# Nanobody designs against bacterial arsenate reductase

Target, bacterial arsenate reductase: MGLKIYHNPRCSKSRQALVILTEAGVDFDIVEYLKTGLSIGELEDLATKIGGDVRAMMRAGEGIYKELQLENESDDTALIKAMAENPILLERPLVSDGKMALVCRPPELAERFFD

Starting nanobody, numbered sequentially along the chain: QVQLQESGGGLVQAGGSLRLSCAASGNIFSDTIFGWYRQAPGKERELVASIYSGGYTYYADSVKGRFTISRDNAKNTVYLQMNSLKPEDTAVYYCAARLVRVTDLGIVRVGPYVYWGQGTQVTVSS

This is the structural model for those sequences.
């Protein structure tokens, strides 16, 4: 079961979730997705784990979201493609394991992955 | 194996300053996560400050603005600068390290094991 945090170091909530995982003393991966990018397959896996709602893991307030008119997009495949091309669209911090994914806002939601 | 040796503790008057050092030896890589922890008598050990491989830092609310964590990778040394010390800062201070591994894809894998130093006493008198 691969525990991962999708992390933006410039985001205070993302840093807070990182400390929560670090202090839990568990194995986990830090994915700085703005540097590594996000593959289509990875995003599809996250969408499944978050419960099938792609928009639940998107940042609707980003300029690129409006520029691409994503609020009008009905095709989840198109939303995933937009996120792969524009990783800033991923809401952070996002934590996942082999079973589920959560947007950890507030950061304390990360605690659900190690009790 | 990683070995951590703290120094710089001692007795200081309230309002004073101390700088703690943690010399790290063994198979240390620049991508190690370091932290300073403290444990006062009768209390649980608590995180004071941490520094991640990218230089990002975290501070407990009780020390923000007064304490600064830093690292010198060339010397394999981590510092805790403690200013405006208060009697409630009295504790044994521990340096800790978690080794990480960076994959070919740039993912940072954090292992579960924490290496601890022996601790250094800081006593702040009124």
């Amino acid at each position: 079961m691969g525990l991962k945090i999708y992390h933006n170091p410039r985001c205070s909530k993302s840093r807070q979730a990182l400390v929560i995982l670090t202090e839990a003393g568990v194995d986990f991966d830090i994915v700085e997705y703005l540097k590594t990018g996000l593959s289509i397959g990875e995003l599809e896996d996250l969408a499944t784990k978050i419960g099938g709602d792609v928009r639940a893991m998107m940042r609707a307030g980003e300029g690129i979201y409006k520029e691409l008119q994503l609020e009008n997009e009905s095709d989840d495949t198109a939303l995933i493609k937009a996120m792969a091309e524009n990783p800033i669209l991923l809401e952070r911090p996002l934590v996942s394991d082999g079973k589920m994914a959560l947007v950890c806002r507030p950061p304390e939601l990360a605690e659900r992955f190690f009790d | 194996q990683v070995q951590l040796q703290e120094s710089g503790g001692g007795l200081v008057q309230a309002g004073g300053s101390l700088r703690l050092s943690c010399a790290a030896s063994g198979n240390i890589f620049s991508d190690t996560i370091f932290g300073w922890y403290r444990q006062a008598p009768g209390k649980e050990r608590e995180l004071v400050a941490s520094i991640y491989s990218g230089g990002y830092t975290y501070y407990a609310d009780s020390v923000k603005g007064r304490f600064t964590i830093s690292r010198d990778n060339a010397k394999n040394t981590v510092y805790l600068q403690m200013n405006s010390l208060k009697p409630e800062d009295t504790a044994v201070y521990y340096c800790a390290a978690r080794l990480v591994r960076v994959t070919d894809l740039g993912i940072v894998r954090v292992g579960p094991y924490v290496y601890w130093g022996q601790g250094t006493q800081v006593t702040v008198s009124s």

All structures and outcomes here are computed predictions, and none has been checked by experiment.

## 1. Binder positions 52 and 56

This mutant has arginine in place of Tyr52 and lysine in place of Tyr56, both in CDR2. In the starting design, the initial baseline, Tyr52 rests against target Leu18 and hydrogen-bonds to Thr22 while packing against it. Tyr56 touches target Pro9.

The mutant comes out far behind in the prediction, with no reliable placement on the target. Flexible, charged side chains are probably poor substitutes for rings on this partly nonpolar patch.

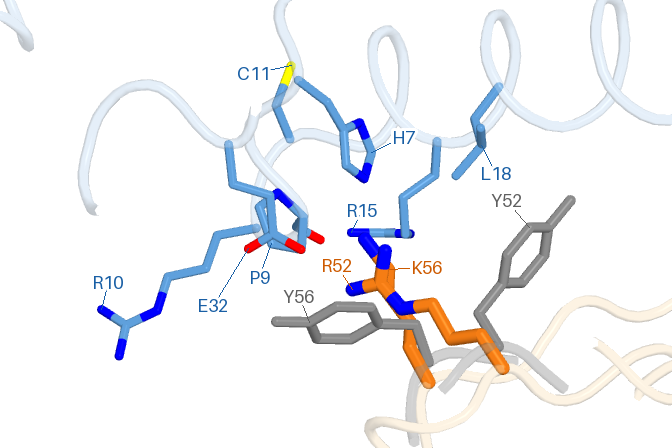
Arginine at 52 and lysine at 56, overlaid on the baseline's pose near target Pro9, Arg15 and Leu18, with old side chains gray, new ones orange and target residues blue. The close-ups each come from a single predicted structure, whose polar contacts are dashed; a bond that most other predictions lack is treated as absent in the text.

## 2. Binder positions 110 and 112

CDR3 takes leucine in place of both Val110 and Pro112. Val110 pairs its backbone with target Phe28 and packs against Phe28 and Ile30, while Pro112 lies against target Val26 and Asp27.

The prediction puts this pair far behind, and the binding position becomes uncertain. The loop runs along a target strand here, where larger side chains may not fit.

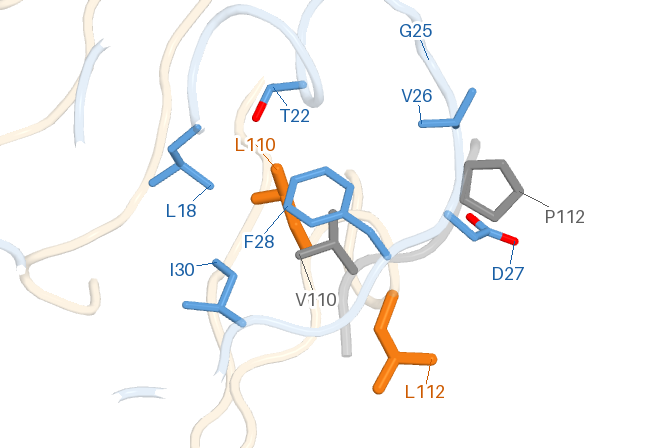
Leucines at 110 and 112 near target Val26, Asp27, Phe28 and Ile30.

## 3. Binder positions 52 and 111

Here the binder carries phenylalanine in place of Tyr52 and proline in place of Gly111. Tyr52 contacts target Leu18 and Thr22, whereas Gly111, in CDR3, only grazes Val26 and Asp27.

The mutant comes out level in the prediction, and the baseline stays. Phe52 packs against target Leu18 and Val19 without the Thr22 hydrogen bond, and Pro111 remains peripheral. Binder Tyr56 gains a hydrogen bond to target His7, while binder Arg98 loses one to the Val26 backbone and Arg109 packs less against Asp29. The ring at 52 seems to matter more than its hydroxyl.

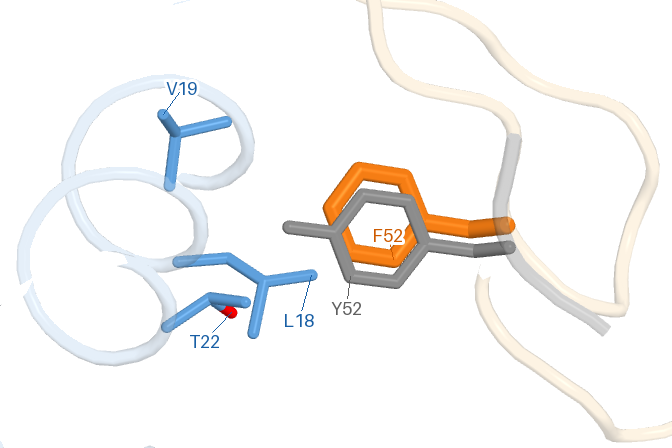
Phenylalanine in place of Tyr52 beside target Leu18, Val19 and Thr22.

## 4. Binder positions 108 and 112

The replacements are isoleucine in place of Val108 and alanine in place of Pro112, both in CDR3. Val108 meets target Ile30 through backbone hydrogen bonding and packing, and Pro112 touches target Val26 and Asp27.

This mutant comes out ahead in the prediction and becomes the baseline. Ile108 keeps the same contacts, while Ala112 keeps its packing and adds a backbone hydrogen bond to Asp27. Binder Tyr56 also bonds to target His7. Alanine has the backbone NH that proline lacks, and isoleucine offers more nonpolar surface while still suiting a strand. Either could account for the gain.

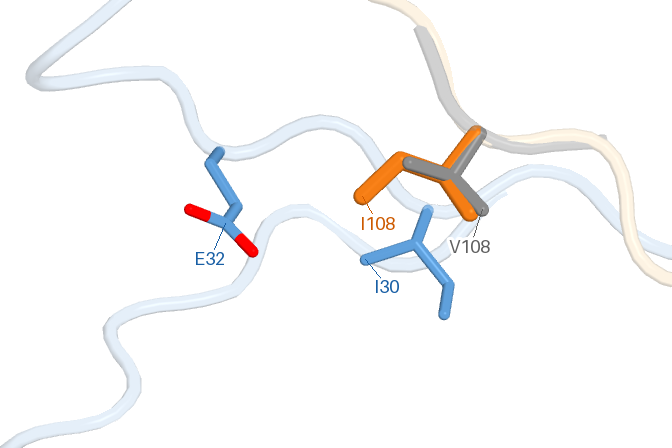
Isoleucine in place of Val108 with target Ile30 and Glu32.

## 5. Binder positions 33 and 112

This mutant puts asparagine in place of Ile33 and tyrosine in place of Ala112. Ile33, in CDR1, has no persistent target contact, while Ala112 sits against target Val26 and Asp27.

It falls far behind in the prediction and has no dependable docked arrangement. A ring may be too bulky at 112, though a polar residue at 33 could also unsettle the binder's loops.

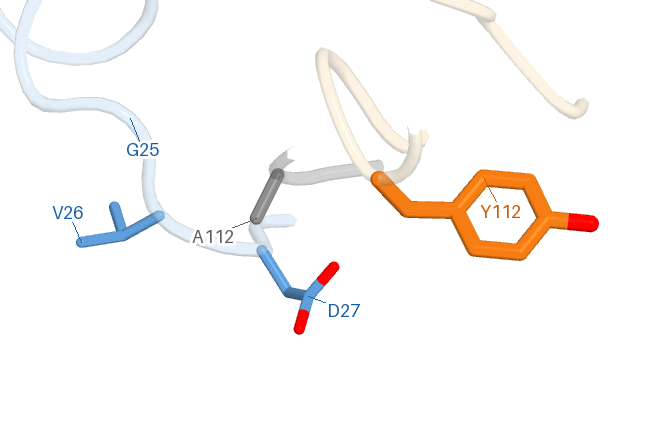
Tyrosine in place of Ala112, overlaid on the baseline's pose beside target Gly25, Val26 and Asp27.

## 6. Binder positions 56 and 58

CDR2 receives valine in place of Tyr56 and glutamine in place of Tyr58. Tyr56 hydrogen-bonds to target His7 and touches Pro9 and Leu18, and Tyr58 covers target Val19.

In the prediction, the mutant trails the baseline by a wide margin. Val56 retains only the Pro9 contact, while Gln58 touches Arg15 and Val19. Removing both rings probably leaves the target helix less well covered.

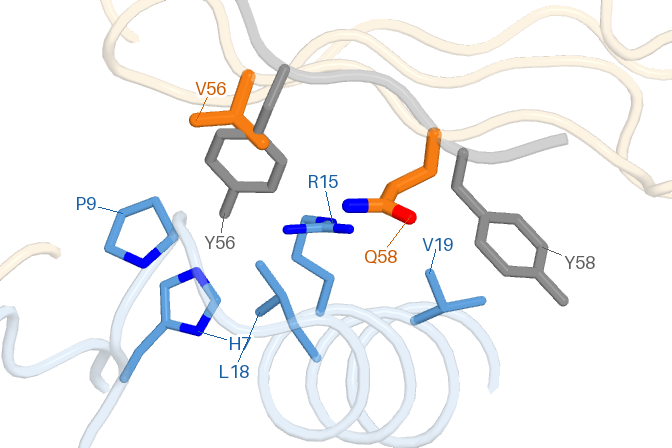
Valine at 56 and glutamine at 58 with target His7, Pro9, Arg15, Leu18 and Val19.

## 7. Binder positions 98 and 107

The binder has serine in place of Arg98 and valine in place of Ile107, both in CDR3. Arg98 packs against target Thr22 and hydrogen-bonds to the backbone of Thr22 and Val26. Ile107 rests on target Asp29 and Val31.

The pair comes out far behind in the prediction. Val107 keeps its contacts, but Ser98 hardly reaches Thr22. Binder Tyr37, Tyr52 and Tyr56 lose their hydrogen bonds to target Glu23, Thr22 and His7 respectively, although binder Leu47 now touches Val19. Serine is probably too short to anchor the end of the target helix.

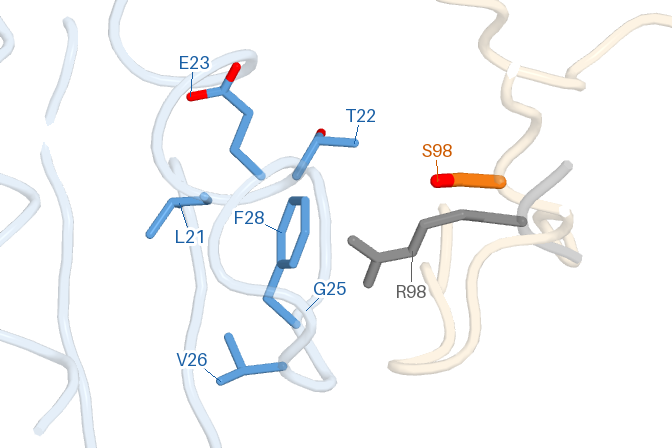
Serine in place of Arg98 near target Thr22, Glu23 and Val26.

## 8. Binder positions 109 and 111

This mutant has aspartate in place of Arg109 and leucine in place of Gly111. Arg109, in CDR3, forms a salt bridge with target Asp29, and Gly111 skims target Val26 and Asp27.

The prediction leaves it far behind, without a settled binding mode. Aspartate likely turns attraction to Asp29 into repulsion, and leucine may add strain to the loop.

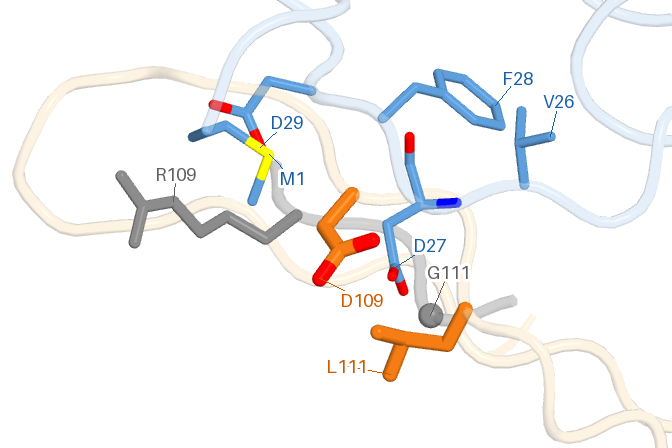
Aspartate at 109 and leucine at 111, overlaid on the baseline's pose near target Asp27 and Asp29.

## 9. Binder positions 110 and 111

Here CDR3 carries leucine in place of Val110 and isoleucine in place of Gly111. Val110 lies against target Phe28 and Ile30, while Gly111 has only a marginal contact with Val26 and Asp27.

Far behind is where this mutant lands in the prediction, and its placement is unreliable. Leucine at 110 also appears in mutant 2, which casts suspicion on it, but bulk at 111 could contribute.

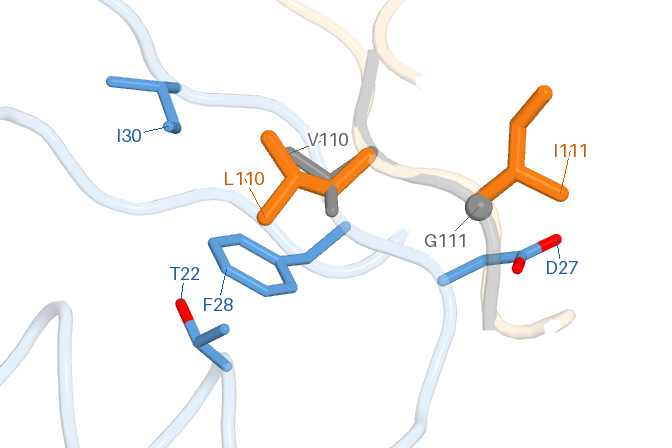
Leucine at 110 and isoleucine at 111 near target Asp27, Phe28 and Ile30.

## 10. Binder positions 58 and 98

The replacements are leucine in place of Tyr58 and lysine in place of Arg98. Tyr58 touches target Val19, and Arg98 bonds to the target backbone at Thr22 and Val26.

The mutant comes out behind in the prediction. Leu58 packs against Arg15 and Val19, and Lys98 still touches Thr22 but makes neither backbone bond. Positive charge alone may not substitute for arginine's broad, hydrogen-bonding guanidinium group.

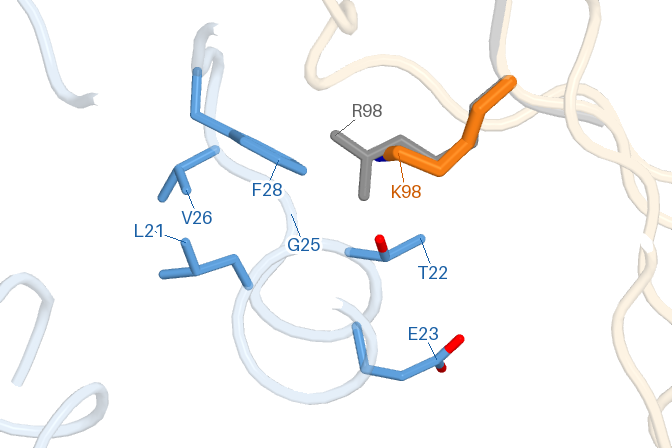
Lysine in place of Arg98 near target Thr22, Glu23 and Val26.

## 11. Binder positions 52 and 98

This mutant puts serine in place of Tyr52 and glycine in place of Arg98. Both original residues pack against target Thr22 and hydrogen-bond to it, and Tyr52 also covers Leu18.

It ends up far behind in the prediction, with no trustworthy fit to the target. Shrinking both side chains probably removes much of the grip on the helix.

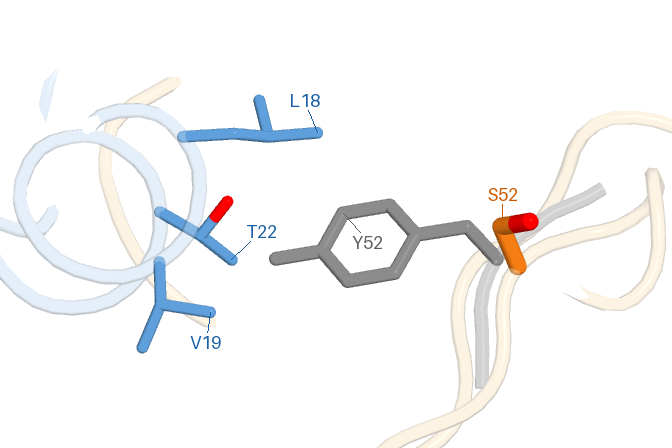
Serine in place of Tyr52, overlaid on the baseline's pose beside target Leu18, Val19 and Thr22.

## 12. Binder positions 110 and 112

CDR3 takes isoleucine in place of Val110 and glutamate in place of Ala112. Val110 pairs with target Phe28 and touches Ile30, while Ala112 touches Val26 and bonds through its backbone to Asp27.

The prediction places the mutant far behind. Ile110 preserves valine's contacts, but Glu112 loses the backbone bond and brings a negative charge close to Asp27. Binder Tyr37 lets go of target Glu23, and Tyr56 loses its His7 bond. Repulsion is a plausible cause, though the larger residue at 110 may share the blame.

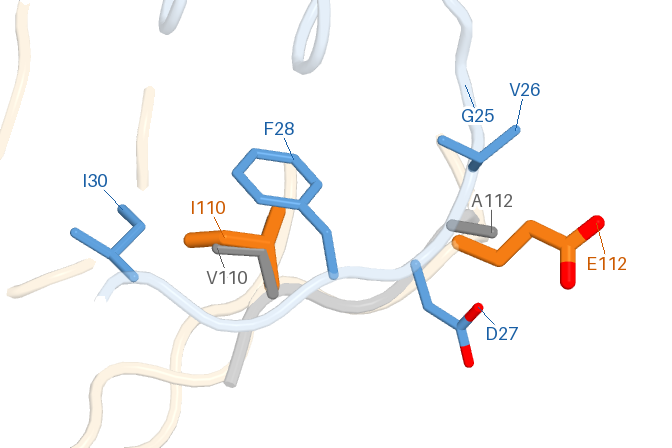
Isoleucine at 110 and glutamate at 112 with target Val26, Asp27, Phe28 and Ile30.

## 13. Binder positions 33 and 106

The binder carries leucine in place of Ile33 and glutamine in place of Gly106. Ile33 makes no lasting target contact, and Gly106, in CDR3, just brushes target Thr36.

This combination comes out behind in the prediction. Leu33 reaches target Thr22 and Gln106 stays marginal, while binder Tyr56 loses its contacts with His7 and Leu18. The contacts do not show how either replacement causes the setback.

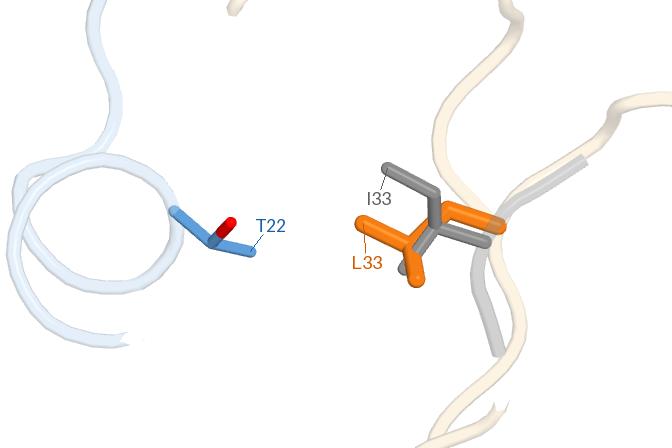
Leucine in place of Ile33 next to target Thr22.

## 14. Binder positions 58 and 112

This mutant has arginine in place of Tyr58 and serine in place of Ala112. Tyr58 rests on target Val19, and Ala112 on target Val26 and Asp27.

It comes out far behind in the prediction. Arg58 still touches Val19, and Ser112 keeps alanine's contacts while adding a hydrogen bond to Asp27. Binder Ile33, Tyr52 and Arg98 gain packing, but Tyr37 loses target Glu23 and Tyr52 loses its Thr22 bond. The binder may sit differently on the helix, with the new contacts failing to compensate.

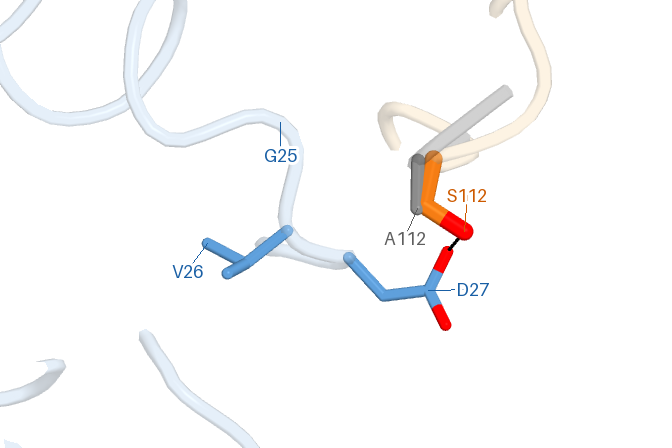
Serine in place of Ala112 beside target Gly25, Val26 and Asp27.

## 15. Binder positions 109 and 110

Here CDR3 has tyrosine in place of Arg109 and methionine in place of Val110. Arg109 pairs its charge with target Asp29, and Val110 lies along target Phe28 and Ile30.

The mutant drops far behind in the prediction, and no well-defined complex emerges. Tyrosine cannot form the salt bridge, and methionine lacks valine's compact, strand-favoring shape, so both could contribute.

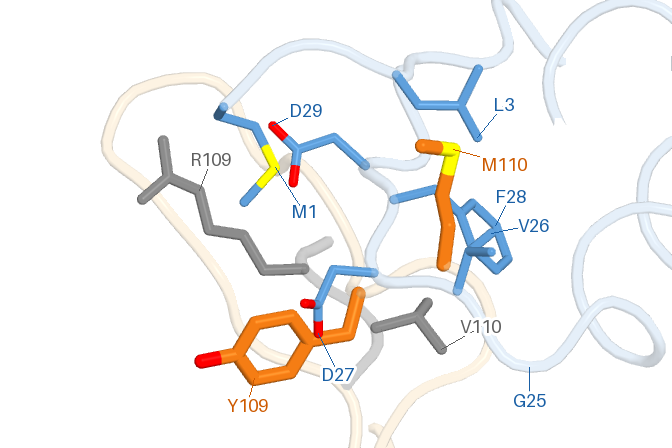
Tyrosine at 109 and methionine at 110, overlaid on the baseline's pose near target Asp27, Phe28 and Asp29.

## 16. Binder positions 58 and 111

The replacements are asparagine in place of Tyr58 and proline in place of Gly111. Tyr58 packs against target Val19, while Gly111 sits at the fringe of target Val26 and Asp27.

The prediction puts this mutant ahead, and it becomes the baseline. Both new residues keep their predecessors' contacts. Binder Tyr52 now also touches Val19, and Arg98 trades its Val26 backbone bond for a salt bridge with target Glu23. Binder Tyr56 leaves His7 and Leu18. Proline may stiffen the loop and compact asparagine may allow a closer seat on the helix. Neither can be credited alone, and the same proline brings no net gain in mutant 3.

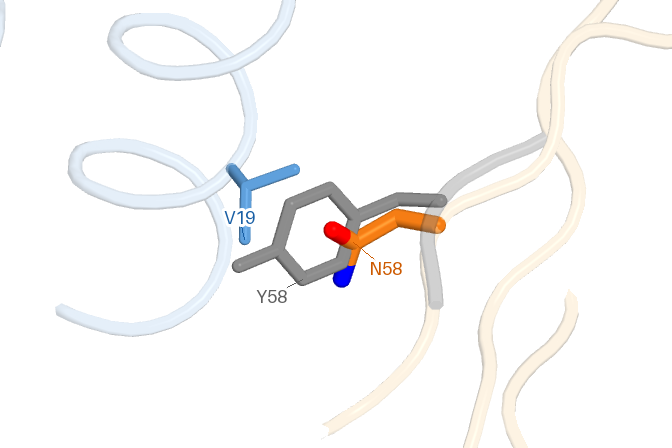
Asparagine in place of Tyr58 next to target Val19.

## 17. Binder positions 56 and 105

This mutant puts phenylalanine in place of Tyr56 and serine in place of Leu105. In the current baseline, Tyr56 packs against target Arg15, and Leu105, in CDR3, scarcely contacts target Thr36.

It comes out behind in the prediction. Phe56 shifts to target Leu18 and Glu32, while Ser105 remains peripheral. Binder Arg98 regains its Val26 backbone bond but gives up the Glu23 salt bridge. That exchange may be unfavorable, though which replacement drives it is unclear.

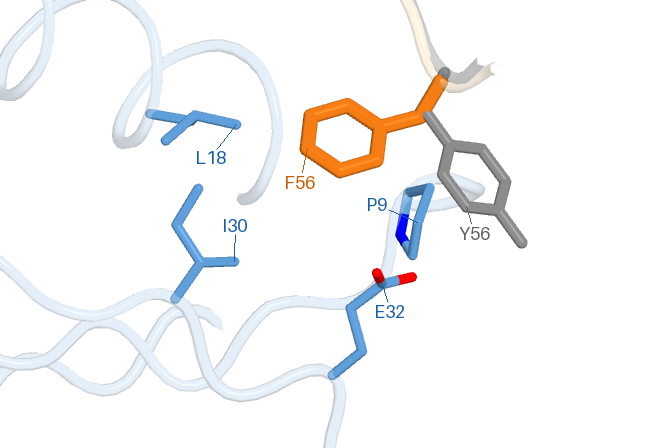
Phenylalanine in place of Tyr56, with the baseline binder overlaid on the new pose near target Pro9, Leu18, Ile30 and Glu32.

## Best design and what the predictions favor

Mutant 16 is the best design, carrying Asn58, Ile108, Pro111 and Ala112. It comes out far ahead of the starting nanobody in the prediction, with a confidently modelled interface.

Final sequence: QVQLQESGGGLVQAGGSLRLSCAASGNIFSDTIFGWYRQAPGKERELVASIYSGGYTNYADSVKGRFTISRDNAKNTVYLQMNSLKPEDTAVYYCAARLVRVTDLGIIRVPAYVYWGQGTQVTVSS

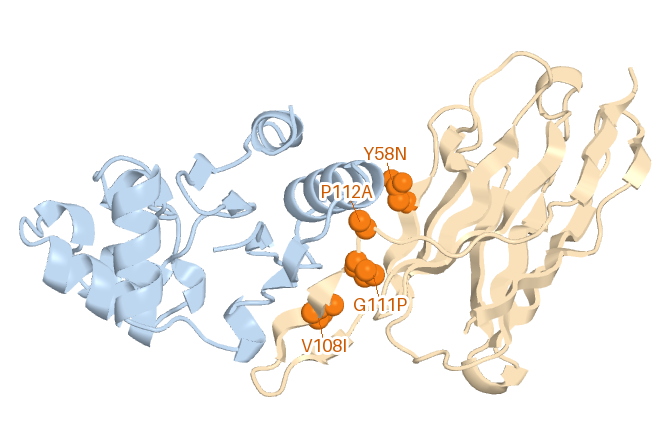
The final complex, with the target pale blue, the binder pale orange and side chains that differ from the start as orange spheres.

Because the replacements come in pairs, the preferences at individual positions are inferences. Along the target strand, the predictions favor a closely fitted CDR3. Binder Ile108 and Val110 pair their backbones with target Ile30 and Phe28, and Ile107 packs against Asp29 and Val31. Position 109 suits a positive side chain facing Asp29, and 112 suits alanine, which is small and can bond through its backbone to Asp27. Proline fits at 111.

On the target helix, the predictions favor an aromatic ring at binder position 52 over Leu18, Val19 and Thr22, and arginine at 98 to reach Thr22 and Glu23. Framework Tyr37 and Leu47 also hold target Glu23. Tyrosine is the preferred residue at 56, while the best design has compact asparagine at 58, against Val19.

The changes to avoid, going by the predictions, are acidic residues facing target Asp27 or Asp29, anything larger than valine at binder position 110, bulky side chains at 111 or 112, loss of the ring at 52 and replacement of Arg98.